# A minibinder for a RimI-like enzyme from Aquimarina

How can a small protein grip a surface where charged side chains, hydrophobic patches and backbone polar groups lie side by side? Charges need partners, hydrophobic groups favor cover, and any polar atom shut away from water needs a new hydrogen bond. That is the problem at this site on a ribosomal protein S18 acetylase RimI-like enzyme from Aquimarina, whose sequence here may represent a single domain.

Target sequence: MRKEIIVEANVNDAEEITSLTKISKAFWGYDDEQIKKWEKDLTITKEYIIKNEVYKMTSDDIIKGYYSYIEKEGSVVELDNIFLHPSSIGKGYGSVLMNDFLKKIQESNFEKVRLYAEPKAEKFYIKFGFKTVGKIESSIPNRFLPVMELAIK

Starting binder, 90 residues: QVEEIVAVLLSDDEQEVRLPLADGSTLELVLSPDSDDIPPPFRPLWDAFAAVFPHDPDADPDDPPEVVDARRRRIARRFARFLLAQAASL

On the target, a helical stretch presents Lys46, Glu47, Ile49, Ile50 and Lys51, while strands supply the acidic Glu8, Glu53, Glu71 and Glu73. Ala9 and Asn10 lie in a loop leading to Val11 and Asn12. The binder meets this surface with its second and third helices and the loop between them.

All structures and binding outcomes here are computational estimates, and none has been measured. Each step makes one replacement in the incumbent, the best design so far, and is judged against it.

## The third helix near the target's Glu8 and Asn10

Q: Step 1 is Phe82Lys. In the binder's third helix, Phe82 rests against the target's Glu8, Ile49 and Ile50. What happens when a flexible, positively charged side chain takes the ring's place?

A: The replacement is predicted to improve binding, and this design becomes the incumbent. Lys82 still touches Ile49 and Ile50, and adds a salt bridge to Glu8 and a hydrogen bond to the target's Ala9 backbone. Nearby, the binder's Arg78 trades its salt bridge with Glu8 for one with the target's Glu71. Lysine probably suits this mixed surface because its hydrocarbon stem covers the isoleucines while its amino group serves polar partners that phenylalanine cannot.

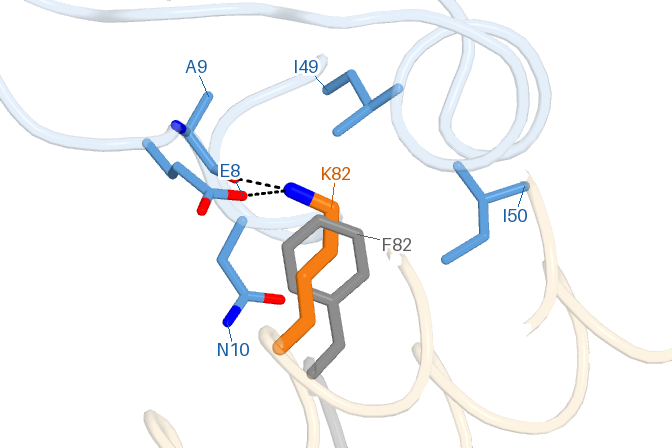
Phe82Lys beside the target's Glu8, Ala9, Asn10, Ile49 and Ile50, with the old side chain in gray, the new one in orange and target residues in blue. These views use one predicted model apiece and draw its polar contacts as dashes; the description keeps to bonds found in a majority of the models.

Q: Step 2 is Gln86Thr. One helical turn further along, the binder's Gln86 only grazes the target's Asn10. How does a shorter polar residue compare?

A: The modelled interface improves, so Thr86 joins Lys82 in the incumbent. Threonine forms a hydrogen bond to Asn10, and Lys82 now lies against that asparagine too. A short side chain with few conformations may hold its polar group in place more readily than glutamine does.

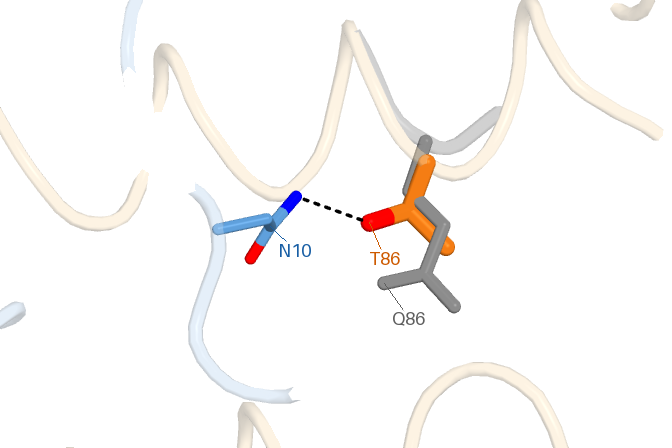
Gln86Thr beside the target's Asn10.

Q: Step 3 is Lys82Ile. The binder's Lys82 pairs with the target's Glu8, hydrogen-bonds to the Ala9 backbone, makes a backbone hydrogen bond to Asn10, and lies along Asn10, Ile49 and Ile50. What does a branched hydrophobic residue do here?

A: It scores far below the incumbent, and Lys82 stays. Ile82 touches only Asn10, and the binder's Arg78 loses its hydrogen bond to the target's Ile50 backbone. Isoleucine has no charge to offer Glu8 and seems too short to reach the hydrophobic patch.

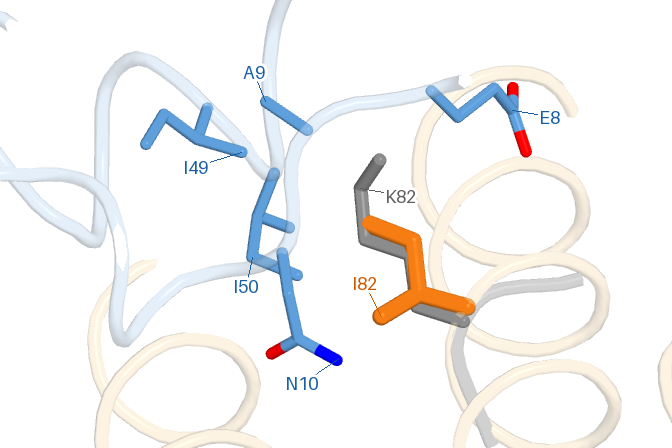
Lys82Ile with the target's Glu8, Ala9, Asn10, Ile49 and Ile50.

## Around the target's Lys51 and Glu73

Q: Step 4 is Asp63Tyr. In the binder's loop, Asp63 sits close to the like charge of the target's Glu73. What follows from making it neutral and aromatic?

A: Predicted binding is about the same, so the incumbent stands. Tyr63 makes no lasting contact with the target. The repulsion is gone, but it may have cost little to begin with, since water can screen charges on an exposed loop.

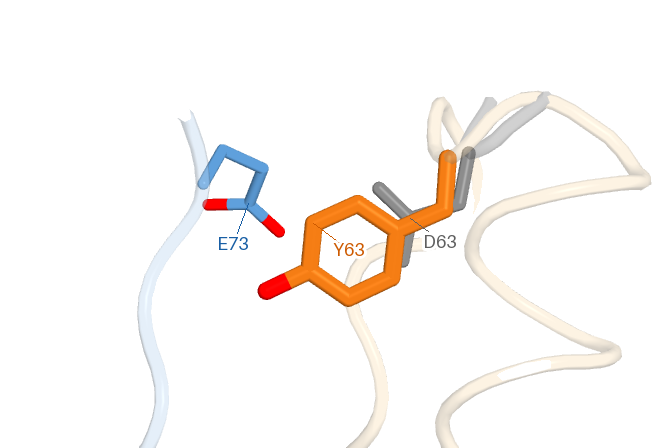
Asp63Tyr near the target's Glu73.

Q: Step 5 is Ile75Asp. Ile75, in the binder's third helix, leans against the target's Lys51. How does an acid fare next to this lysine?

A: The modelled interface deteriorates, and Ile75 is retained. Asp75 only brushes the target's Ile50 and Lys51 and forms no salt bridge. The binder's Leu45 and Lys82 both lose contact with Ile50, although its Phe49 gains one. Isoleucine probably serves by covering the hydrocarbon part of Lys51, which a short, charged side chain does poorly.

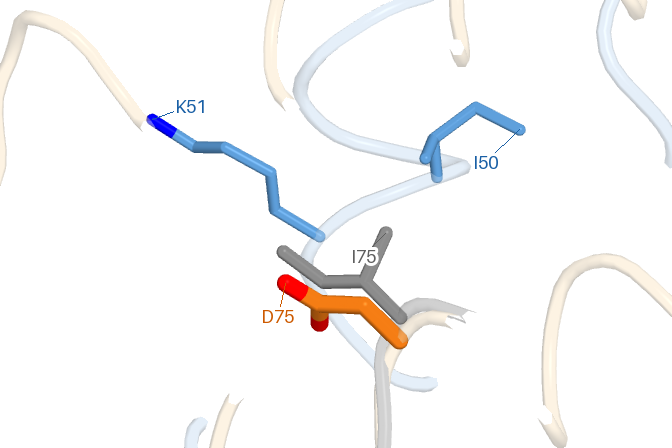
Ile75Asp beside the target's Ile50 and Lys51.

Q: Step 6 is Asp58Glu. The binder's loop residue Asp58 forms a salt bridge with the target's Lys51. Does the length of the acid matter?

A: The variant scores level with the incumbent and is not adopted. Glu58 makes the same salt bridge. A loop and a flexible lysine can presumably absorb the extra methylene group.

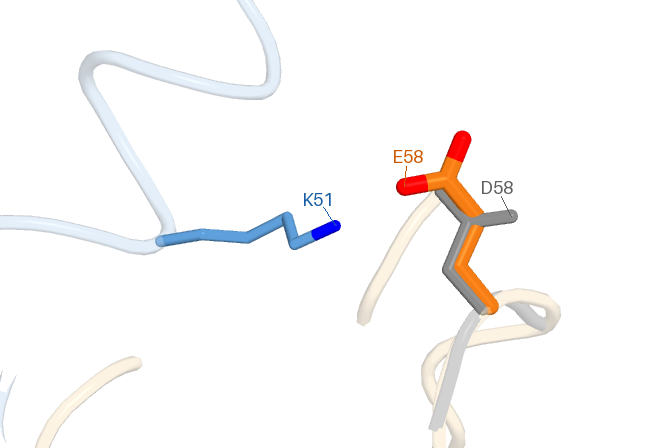
Asp58Glu beside the target's Lys51.

## The target's Ile50 and its surroundings

Q: Step 7 is Lys82Met. The binder's Lys82 spans the target's Ile49 and Ile50 and the polar groups of Glu8, Ala9 and Asn10. How does an uncharged side chain of similar shape perform?

A: Methionine is predicted to impair binding severely, so the incumbent is unchanged. Met82 keeps the contacts with Ile49 and Ile50 but loses the salt bridge and hydrogen bonds. The binder's Phe79 takes up contact with Ile50 as its Leu45 lets go, and its Arg78 parts from the target's Glu71. Covering the isoleucines appears to be insufficient without the polar interactions.

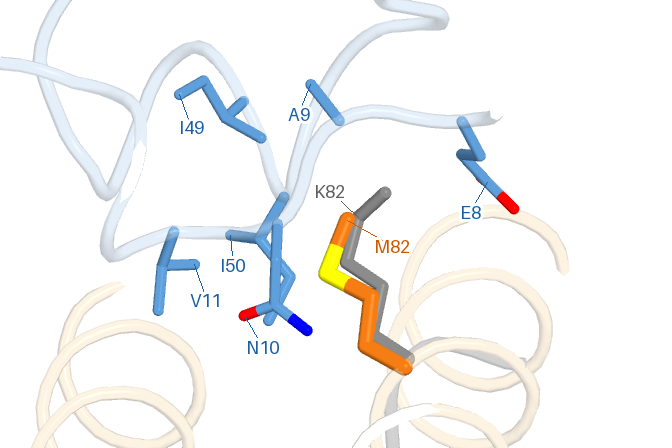
Lys82Met with the target's Glu8, Ala9, Asn10, Val11, Ile49 and Ile50.

Q: Step 8 is Ala48Lys. In the binder's second helix, Ala48 sits against the target's Lys46. What is the effect of a long, basic residue at this position?

A: The design scores far below the incumbent, and Ala48 stays. No reliable bound arrangement emerges, so there are no new contacts to interpret. Lysine may be too large for the space alanine occupies, and it would bring positive charge toward Lys46. This step cannot separate those explanations.

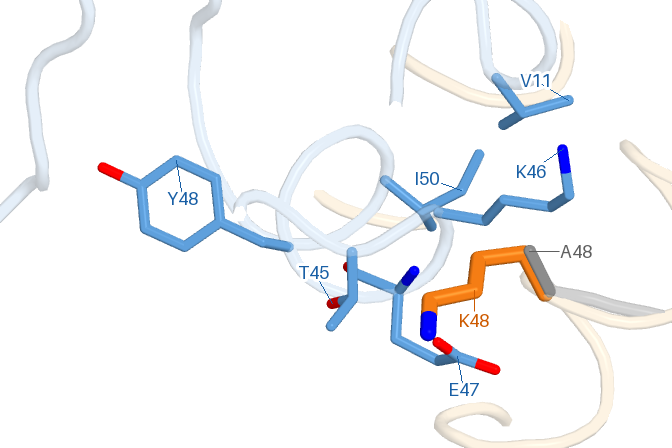
Ala48Lys, with the variant laid onto the earlier design's pose, among the target's Val11, Thr45, Lys46, Glu47, Tyr48 and Ile50.

Q: Step 9 is Pro44Gln. One turn earlier in that helix, the binder's Pro44 touches the target's Asn12 and Lys46. What changes with a flexible amide?

A: The modelled interface is neither appreciably better nor worse, and Pro44 is kept. Gln44 lies against Lys46 and hydrogen-bonds to it, but the Asn12 contact disappears, as does the one between the binder's Leu45 and the target's Ile50. The gain and the losses may roughly cancel.

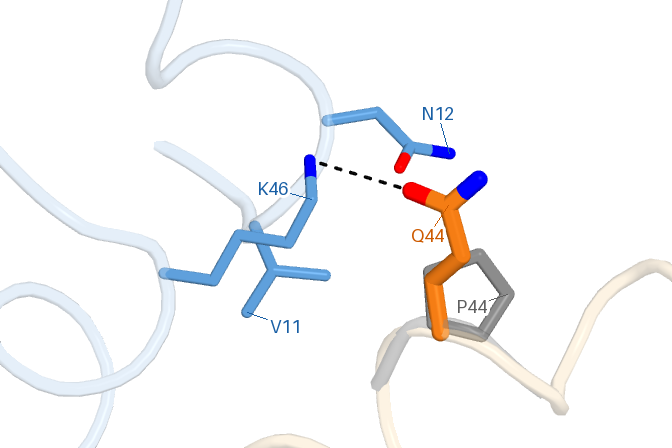
Pro44Gln with the target's Val11, Asn12 and Lys46.

Q: Step 10 is Lys82Tyr. The binder's Lys82 engages the target's Glu8, Ala9 and Asn10 as well as Ile49 and Ile50. How does a ring bearing a hydroxyl group compare?

A: The modelled interface deteriorates sharply, and lysine remains. Tyr82 hydrogen-bonds to the Ala9 backbone and rests on the target's Ala9, Asn10 and Val11, but it leaves the isoleucines and cannot form a salt bridge. The binder's Arg78 switches from Glu71 to Glu8 and loses its hydrogen bond to the target's Lys51 backbone. The rigid ring seems to meet only part of the site's needs while unsettling its neighbors.

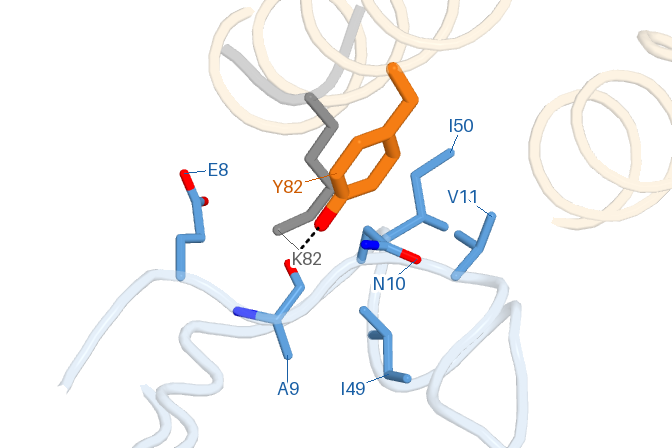
Lys82Tyr with the target's Glu8, Ala9, Asn10, Val11, Ile49 and Ile50.

## The edges of the interface

Q: Step 11 is Ala85Glu. Near the end of the binder's third helix, Ala85 makes only glancing contact with the target's Asn10. What does a longer, acidic side chain bring?

A: Predicted binding hardly moves, so the replacement is not carried forward. Glu85 does hydrogen-bond to Asn10. That residue already has partners in the binder's Lys82 and Thr86, and a further exposed bond may be worth little more than the bonds to water it displaces.

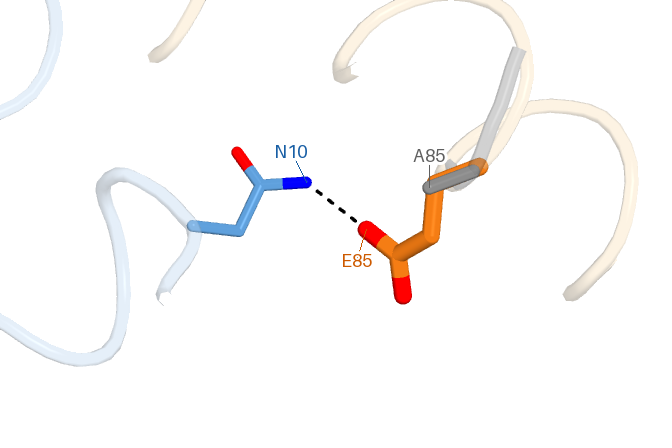
Ala85Glu beside the target's Asn10.

Q: Step 12 is Val67Tyr. At the other end of that helix, the binder's Val67 scarcely reaches the target's Glu73. How does a large aromatic residue fare?

A: It scores about the same as the incumbent, which keeps Val67. Tyr67 hydrogen-bonds to the target's Glu71 backbone and lies across its Lys72 and Glu73. These added contacts do not explain the flat result, though their peripheral location may limit their value.

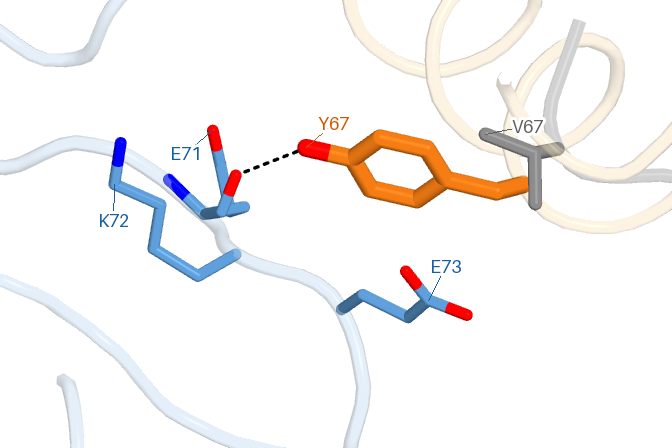
Val67Tyr with the target's Glu71, Lys72 and Glu73.

## The basic residues facing the target's Glu8

Q: Step 13 is Lys82Arg. The binder's Lys82 pairs with the target's Glu8, bonds to Ala9 and Asn10, and covers Ile49 and Ile50. Are the two basic residues interchangeable here?

A: Arginine is predicted to impair binding greatly, and the incumbent holds. Arg82 preserves the Glu8 salt bridge and the Ala9 hydrogen bond, yet loses the contacts with Asn10 and the isoleucines. The binder's Leu45 also leaves Ile50, and its Arg78 loses the salt bridge to the target's Glu71. Charge alone is apparently not enough: the broad guanidinium group may be unable to reach its partners with the stem lying where lysine's does.

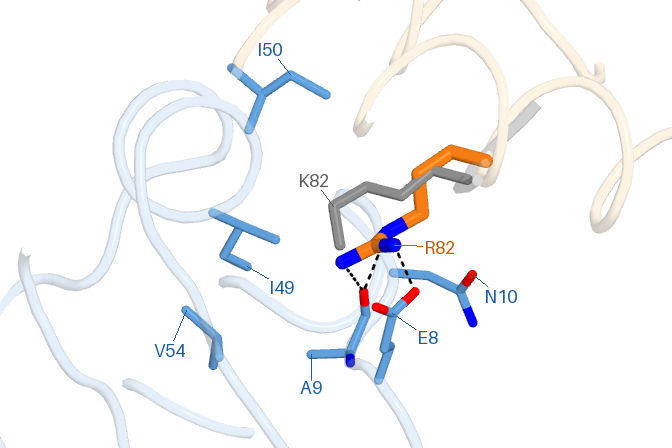
Lys82Arg with the target's Glu8, Ala9, Asn10, Ile49, Ile50 and Val54.

Q: Step 14 is Arg81Trp. The binder's Arg81 lies against the target's Glu8 and forms salt bridges with both Glu8 and Glu53. What happens with an indole ring in its place?

A: The variant falls far below the incumbent in predicted binding, so Arg81 is retained. The complex cannot be modelled with confidence, leaving the tryptophan's contacts unknown. A plausible cause is that the acids lose a shared counter-charge, although the ring's bulk could also contribute.

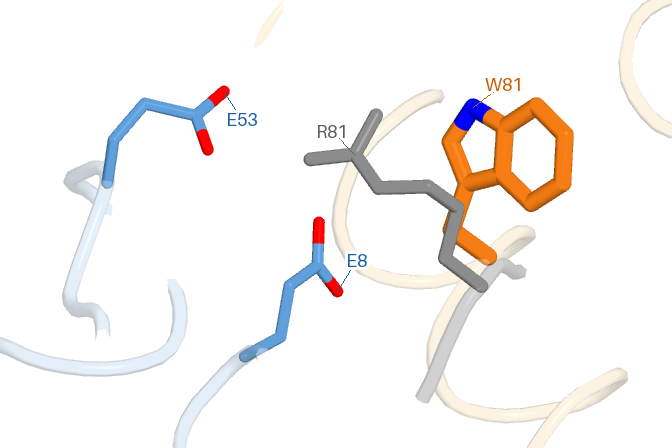
Arg81Trp with the target's Glu8 and Glu53.

Q: Step 15 is Lys82Asn. The binder's Lys82 reaches the target's Glu8, Ala9, Asn10, Ile49 and Ile50. How does a short, neutral hydrogen-bonding residue do?

A: The modelled interface deteriorates markedly, and Lys82 stays. Asn82 hydrogen-bonds to the target's Asn10 and Val11 backbone but reaches neither Glu8 nor the isoleucines. The binder's Leu45 and Arg78 again lose Ile50 and Glu71, respectively. Local hydrogen bonds seem a poor substitute for the combination of charge and hydrophobic contact.

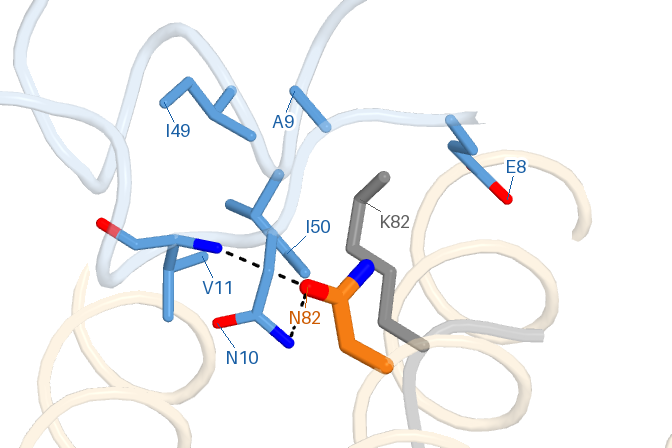
Lys82Asn with the target's Glu8, Ala9, Asn10, Val11, Ile49 and Ile50.

## The whole interface

The best design overall is Phe82Lys/Gln86Thr. It scores far above the starting binder, and its interface is predicted with confidence.

Final binder: QVEEIVAVLLSDDEQEVRLPLADGSTLELVLSPDSDDIPPPFRPLWDAFAAVFPHDPDADPDDPPEVVDARRRRIARRFARKLLATAASL

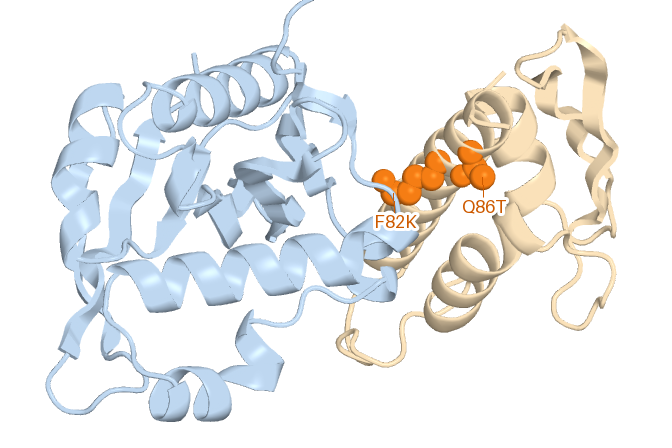
The whole final complex, with the target in pale blue, the binder in pale orange and the side chains that differ from the start as orange spheres.

The predictions favor a basic face on the binder's third helix, with lysine specifically at position 82. Of the residues tried there, only lysine both pairs with the target's Glu8 and covers its Ile49 and Ile50. The binder's Arg81 bridges Glu8 and Glu53, while the short, polar Thr86 hydrogen-bonds to Asn10. The binder's Arg74 and Arg78, never replaced, pair with Glu71, and Arg78 also engages Glu53 and the target's backbone from Ile50 to Asn52.

Along the target's helical stretch, the models favor a small residue at binder position 48 and a hydrophobic one at 75. The binder's Leu45 and Val52 add nonpolar contact and its Asp56 pairs with the target's Lys51, though these three are untested. Either acid serves at binder position 58, and the replacements tried at 44, 63, 67 and 85 make little predicted difference, even when they add hydrogen bonds.

The predictions argue against a long, basic residue at binder position 48, a short acid at 75, a bulky neutral ring at 81, and any residue at 82 that supplies charge, hydrogen bonds or hydrophobic contact without combining them.